Engineer: The binder covers a short helix and the neighbouring loops of UPF0125 protein PM0166, a surface of nonpolar patches among polar side chains.

The target is: MAQIKIEIAYAYPERYYLKKLTVEEGTMIQTAILQSGILQQFTEIDLRENKVGIFSRPAKLTDQLKDGDRIEIYRPLLADPKEIRRKRAEQQAAQAKKK

The starting 86-residue minibinder is: SEIEKAYEEYLKEKKKDPHKAAKSFFRKARKILKKHEKKLSKYMKQVFWFVEDLEKIDISGFPEAQLNNAPKFITEQIVEFLKAQQ

How should I read the results?

Analyst: Every structure and binding outcome here is computed, not measured. Each mutant is compared with the template, the best design so far. Substitutions are always in the binder.

Engineer: Take Q46K/Q66L/N69V. In helix 3, Gln46 touches the target's Leu39 and hydrogen-bonds to its Ile45 and Leu47 backbone. In helix 4, Gln66 covers target residues Gly26 to Met28, and Asn69 grazes Glu24 and Gln35.

Analyst: Predicted binding is much weaker, with no reliable placement. Losing Gln46's backbone bonds may contribute.

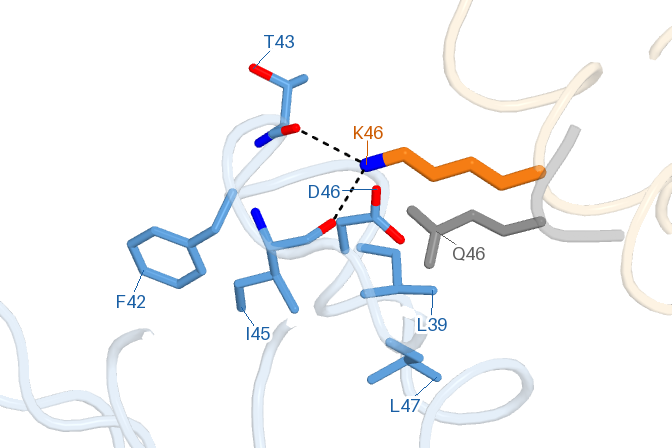
Q46K near target Leu39, Ile45 and Leu47, with the old side chain gray, the new orange and target residues blue. Dashes in these pictures mark polar contacts in a single prediction; a bond that most other predictions lack is treated as absent in the text.

Engineer: And F50E/F62L/A65M? Phe50 lies against the target's Gln30, Thr31 and Leu34, Phe62 against its Met28, and Ala65 against its Glu24.

Analyst: Computed binding goes down, and the pose is uncertain. Burying a charge beside the target's Leu34 would plausibly be costly.

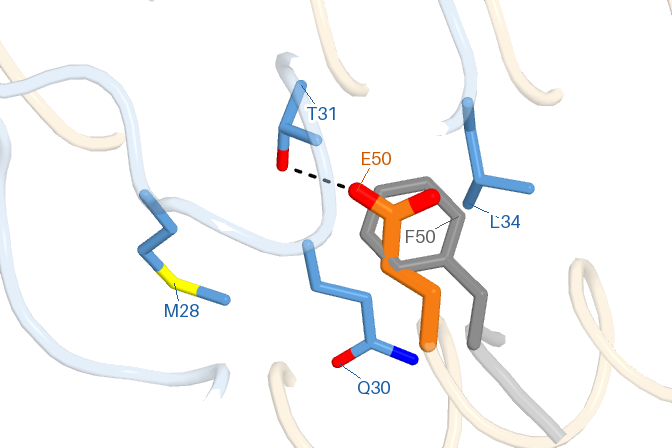
F50E near target Gln30, Thr31 and Leu34.

Engineer: Q46S/F73H changes Gln46 again, along with Phe73, which rests on the target's Leu34 and Gln35.

Analyst: The pair is predicted to impair binding severely, leaving no dependable model. Serine may be too short for those backbone bonds, and histidine too polar for the patch.

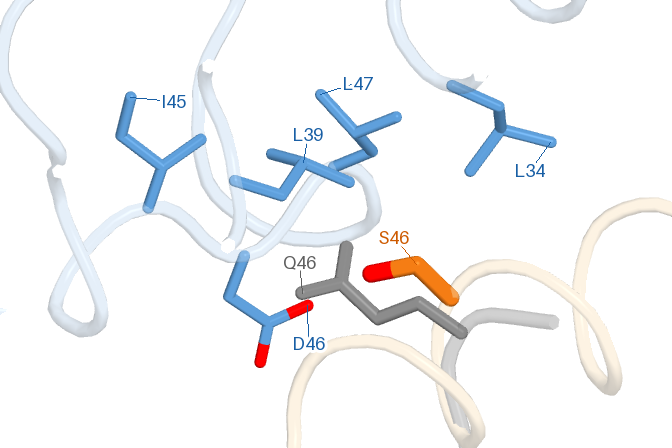
Q46S near target Leu39, Ile45 and Leu47.

Engineer: What about L54D/F73G? Besides Phe73, it replaces Leu54, which contacts the target's Met28.

Analyst: It is far inferior by the score, with no trustworthy pose. Removing two hydrophobic contacts probably hurts, and glycine can destabilize a helix.

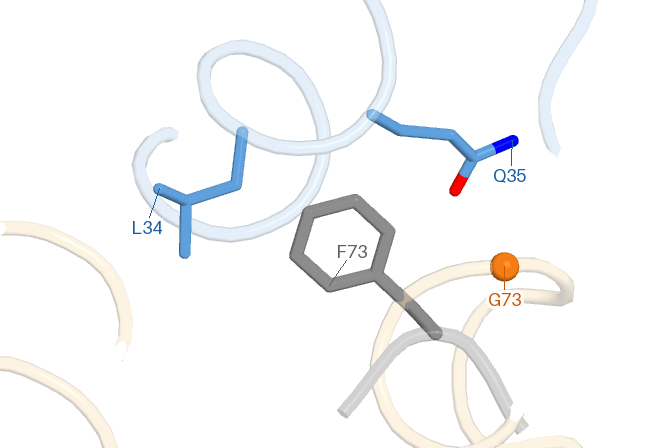
F73G near target Leu34 and Gln35.

Engineer: Y43S/N69D/F73Y revisits Asn69 and Phe73 and replaces Tyr43, which touches the target's Leu39 and hydrogen-bonds to its Gln40.

Analyst: Predicted binding is weaker, and the arrangement is unresolved. Serine gives up the ring, while Asp69 might repel the target's Glu24.

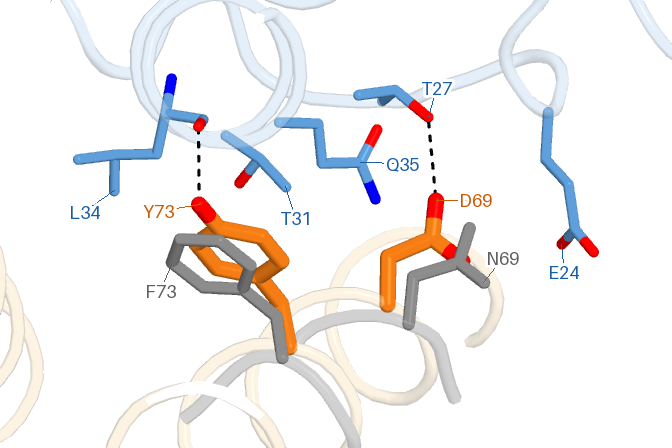
F73Y and N69D near target Glu24, Leu34 and Gln35.

Engineer: In K42Y/W49Y, the original Lys42 hydrogen-bonds to the target's Thr43 and Glu44 backbone, and Trp49 leans on its Arg48.

Analyst: Computed binding goes up, and this becomes the template. Tyr42 meets the target's Leu39 and Thr43 and bonds to its Ile45 backbone, a bond Gln46 loses. Tyr49 stays against target Arg48, and Tyr43 gains contact with target Leu34. Tyrosine's combination of ring and hydroxyl probably suits position 42, though neither substitution appears alone.

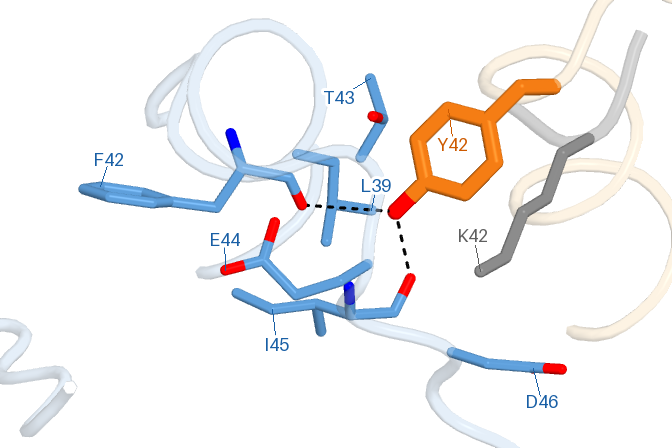
K42Y near target Leu39, Thr43 and Ile45.

Engineer: How does L54V/N69L/A70N fare? Leu54 sits on the target's Met28, while Asn69 and Ala70 only brush the region around its Thr31.

Analyst: It is predicted to impair binding. Asn70 adds a hydrogen bond to target Gln35, but Val54 hardly reaches Met28 and Leu69 makes only glancing contact. Looser packing may outweigh the new bond.

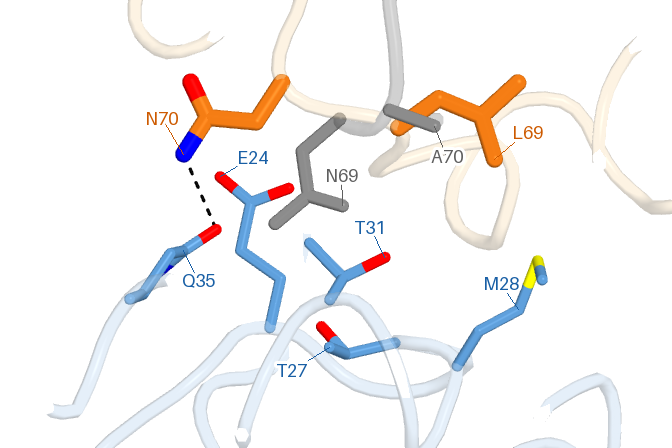
N69L and A70N near target Met28, Thr31 and Gln35.

Engineer: Y42L/E52V/D53S replaces the new Tyr42, plus Glu52 and Asp53, both salt-bridged to the target's Arg48.

Analyst: Computed binding goes down. Leu42 merely grazes target Thr43, and both salt bridges vanish. Either loss could be responsible.

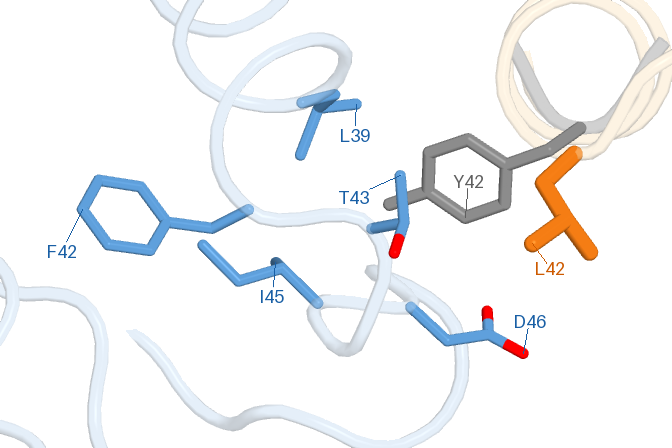
Y42L near target Leu39, Thr43 and Ile45.

Engineer: And F50L/E52I/N68D? Phe50 spans the target's Met28, Gln30, Thr31 and Leu34, Glu52 pairs with its Arg48, and Asn68 skims its Met1 and Glu24.

Analyst: Predicted binding is essentially unchanged, so the template stays. Leu50 keeps the target's Gln30 and Leu34, Ile52 scarcely meets Arg48, and Asp68 has no lasting contact. Glu52's salt bridge seems dispensable here, perhaps because Asp53 remains.

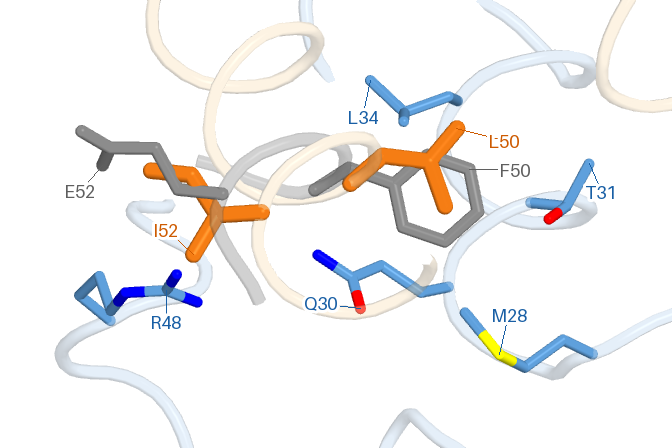
F50L and E52I near target Gln30, Leu34 and Arg48.

Engineer: Consider Q46W/V47Y/Y49W. Gln46 bonds to the target's Asp46 and Leu47 backbone, Val47 grazes its Leu34, and Tyr49 lies along its Arg48.

Analyst: Computed binding goes down steeply, and no convincing complex emerges. Trp49 was accommodated at the start, so I suspect the bulk at 46 and 47.

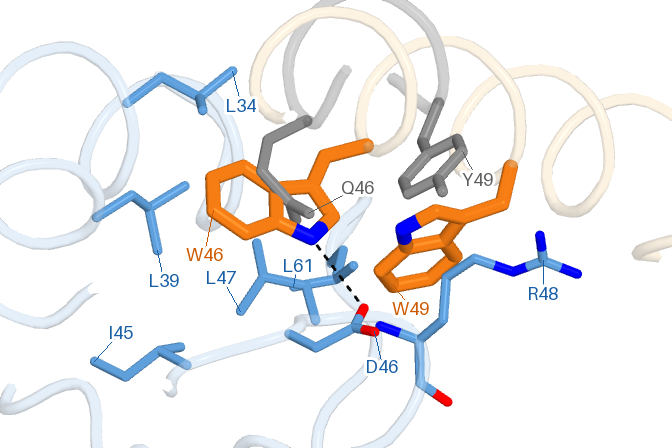
Q46W and Y49W near target Leu39, Leu47 and Arg48.

Engineer: Y42I/Y49Q/F73W alters the tyrosines facing the target's Leu39 and Arg48, and Phe73 on its Thr31, Leu34 and Gln35.

Analyst: Predicted binding is far weaker, without a reliable pose. Two rings disappear and another grows, so the cause is ambiguous.

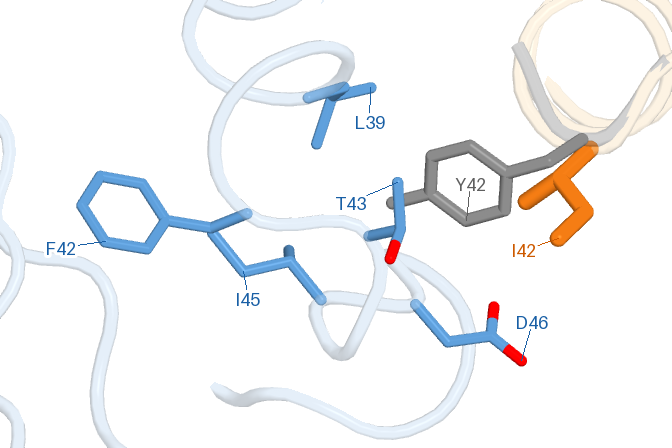
Y42I laid onto the template's pose, near target Leu39, Thr43 and Ile45.

Engineer: What of F50M/I57E/N69V? Phe50 covers the target's Met28 to Leu34 patch, Ile57 in the loop brushes its Thr62, and Asn69 has only faint contacts.

Analyst: This mutant is superior by the score and becomes the template. Met50 keeps the whole patch, Glu57 forms a salt bridge with target Lys60, and Val69 settles against target Gly26 and Thr27. Flexible packing and the added charge pair may both help.

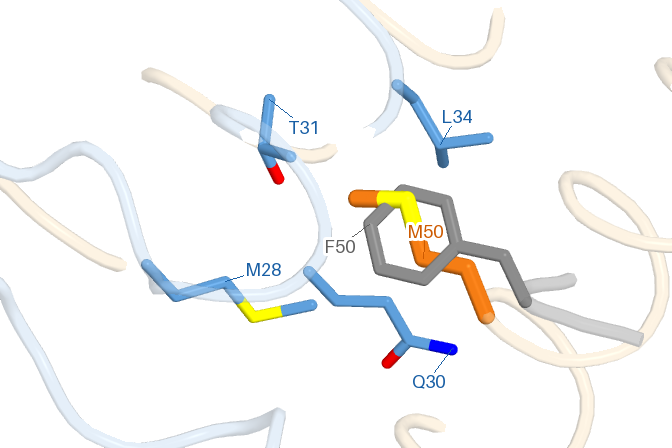
F50M near target Met28, Gln30, Thr31 and Leu34.

Engineer: S1Q/F48L involves two residues with no persistent target contact.

Analyst: Computed binding holds about level, and the template is kept. Neither replacement engages the target, which probably explains it.

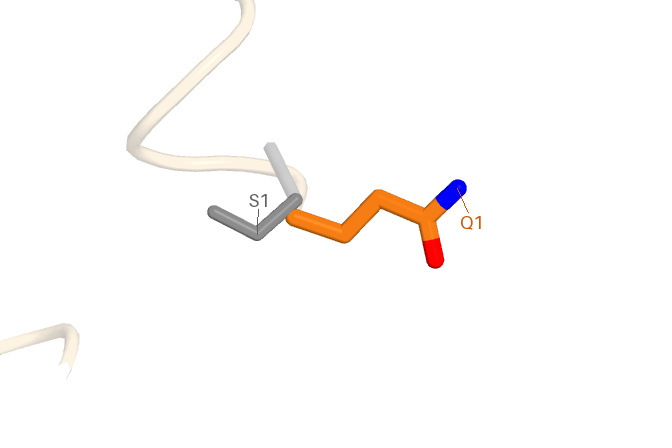
S1Q, with no target residue close enough to draw.

Engineer: And Y43K/M50Q/F62M? Tyr43 touches the target's Leu34 and Gln40 and bonds to the Leu34 backbone, Met50 fills its patch, and Phe62 skims target Thr62.

Analyst: The set is predicted to impair binding greatly. Lys43 only grazes target Gln40, and Met62 remains marginal. Gln50 bonds to target Thr31 but loses Met28. A polar bond apparently cannot replace the hydrophobic cover.

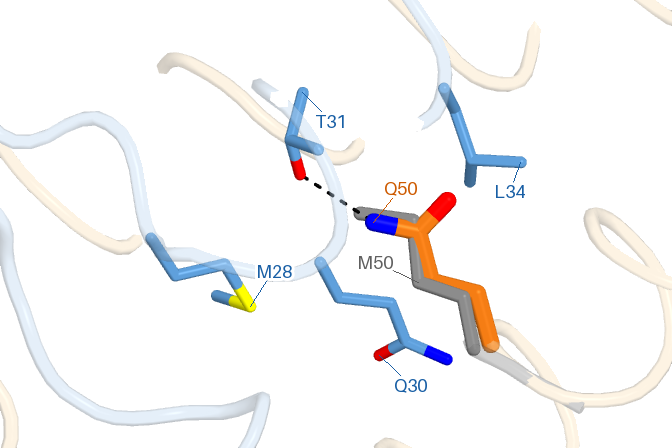
M50Q near target Met28, Thr31 and Leu34.

Engineer: E52D/L54F/F73G changes the residues on the target's Arg48, its Met28, and its Thr31, Leu34 and Gln35, respectively.

Analyst: Computed binding goes down sharply. Asp52 and Phe54 keep their partners, while Gly73 loses all steady contact, making the missing ring the likeliest cause.

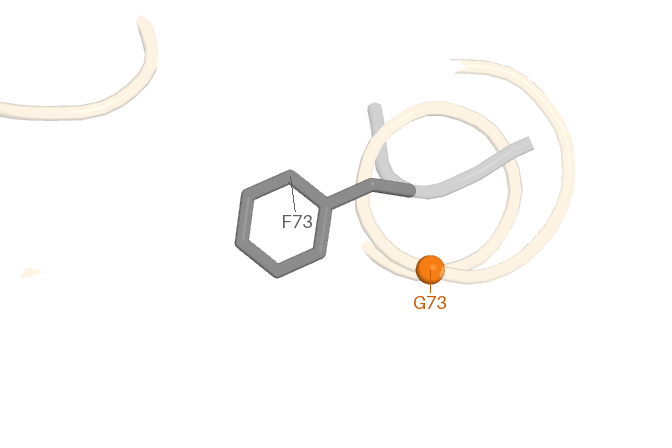
F73G with the old binder laid onto the new pose, and no target residue close enough to draw.

Engineer: How about Q66T/P71A/E80K? Gln66 bonds to the target's Thr62 backbone and touches its Gln64. Pro71 and Glu80 have no regular partners on the target.

Analyst: Predicted binding is stronger, so this is the new template. Thr66 bonds to the target's Gly26 backbone and keeps Gln64, while binder Phe62 and Pro63 settle against target Thr62 and Gln64. Ala71 and Lys80 stay off the interface, though removing proline may steady helix 4. The credit cannot be separated.

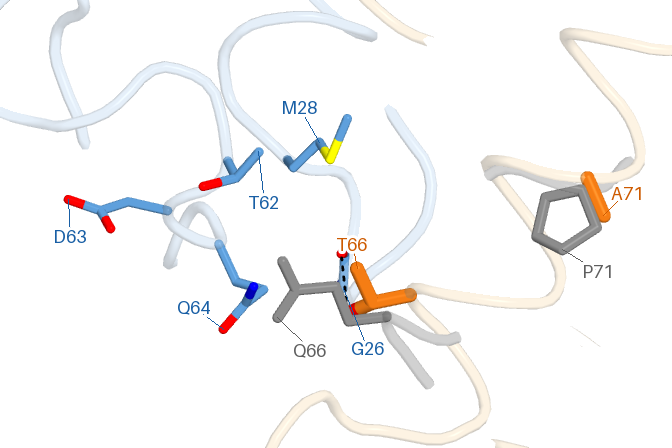
Q66T and P71A, with target Gly26, Thr62 and Gln64.

Engineer: M50R/T66V/F73Y replaces Met50 and Phe73, both on the target's Thr31 and Leu34, and Thr66, bonded to its Gly26.

Analyst: It is much inferior by the score. Arg50 leaves the target's Met28, Thr31 and Leu34 and approaches its Arg48, probably causing repulsion. Val66 loses the backbone bond, and Tyr73's new bond to the target's Leu34 backbone evidently does not compensate.

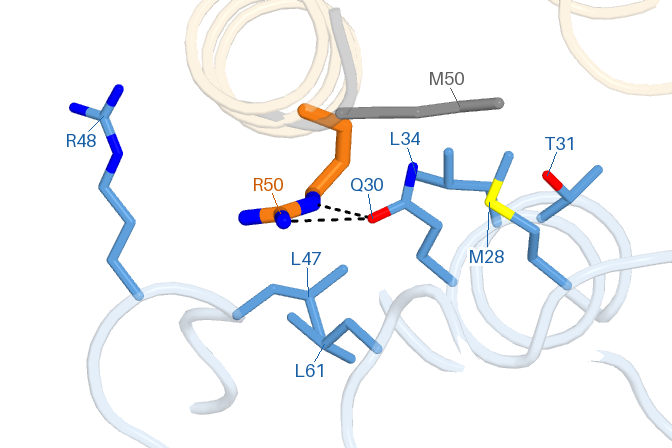
M50R near target Gln30, Leu47 and Arg48.

Engineer: Which design is best overall?

Analyst: The one carrying K42Y/W49Y, F50M/I57E/N69V and Q66T/P71A/E80K. Its modelled interface is confident, and its predicted binding is far stronger than the start's.

Its sequence is: SEIEKAYEEYLKEKKKDPHKAAKSFFRKARKILKKHEKKLSYYMKQVFYMVEDLEKEDISGFPEATLNVAAKFITEQIVKFLKAQQ

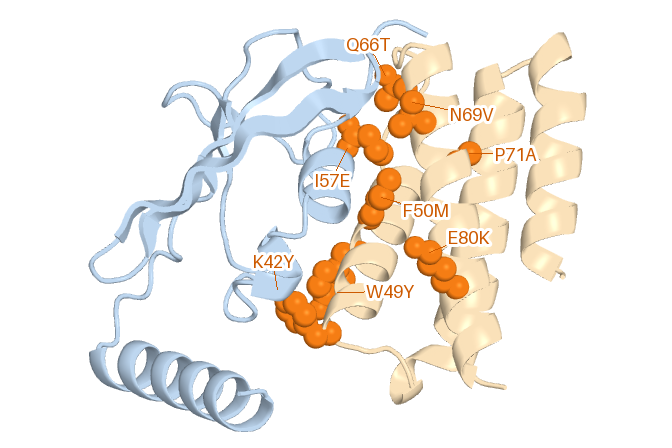
The final complex, target pale blue and binder pale orange, with side chains that differ from the start as orange spheres.

Engineer: So what does this target want?

Analyst: The predictions favor hydrophobic cover over its Met28, Thr31 and Leu34, supplied by binder Met50, Leu54 and Phe73. Around its Leu39, they favor tyrosines at binder positions 42 and 43 and glutamine at 46, all combining packing with backbone hydrogen bonds. Its Arg48 suits an aromatic at 49 and an acid at 53, its Lys60 an acid at 57, and its Gly26 a small hydrogen-bonding residue at 66.

Because the substitutions come in groups, these preferences are inferences. The predictions argue against polar or charged residues at binder position 50, aliphatic ones at 42, losing the ring at 43, and replacing Gln46 or Phe73.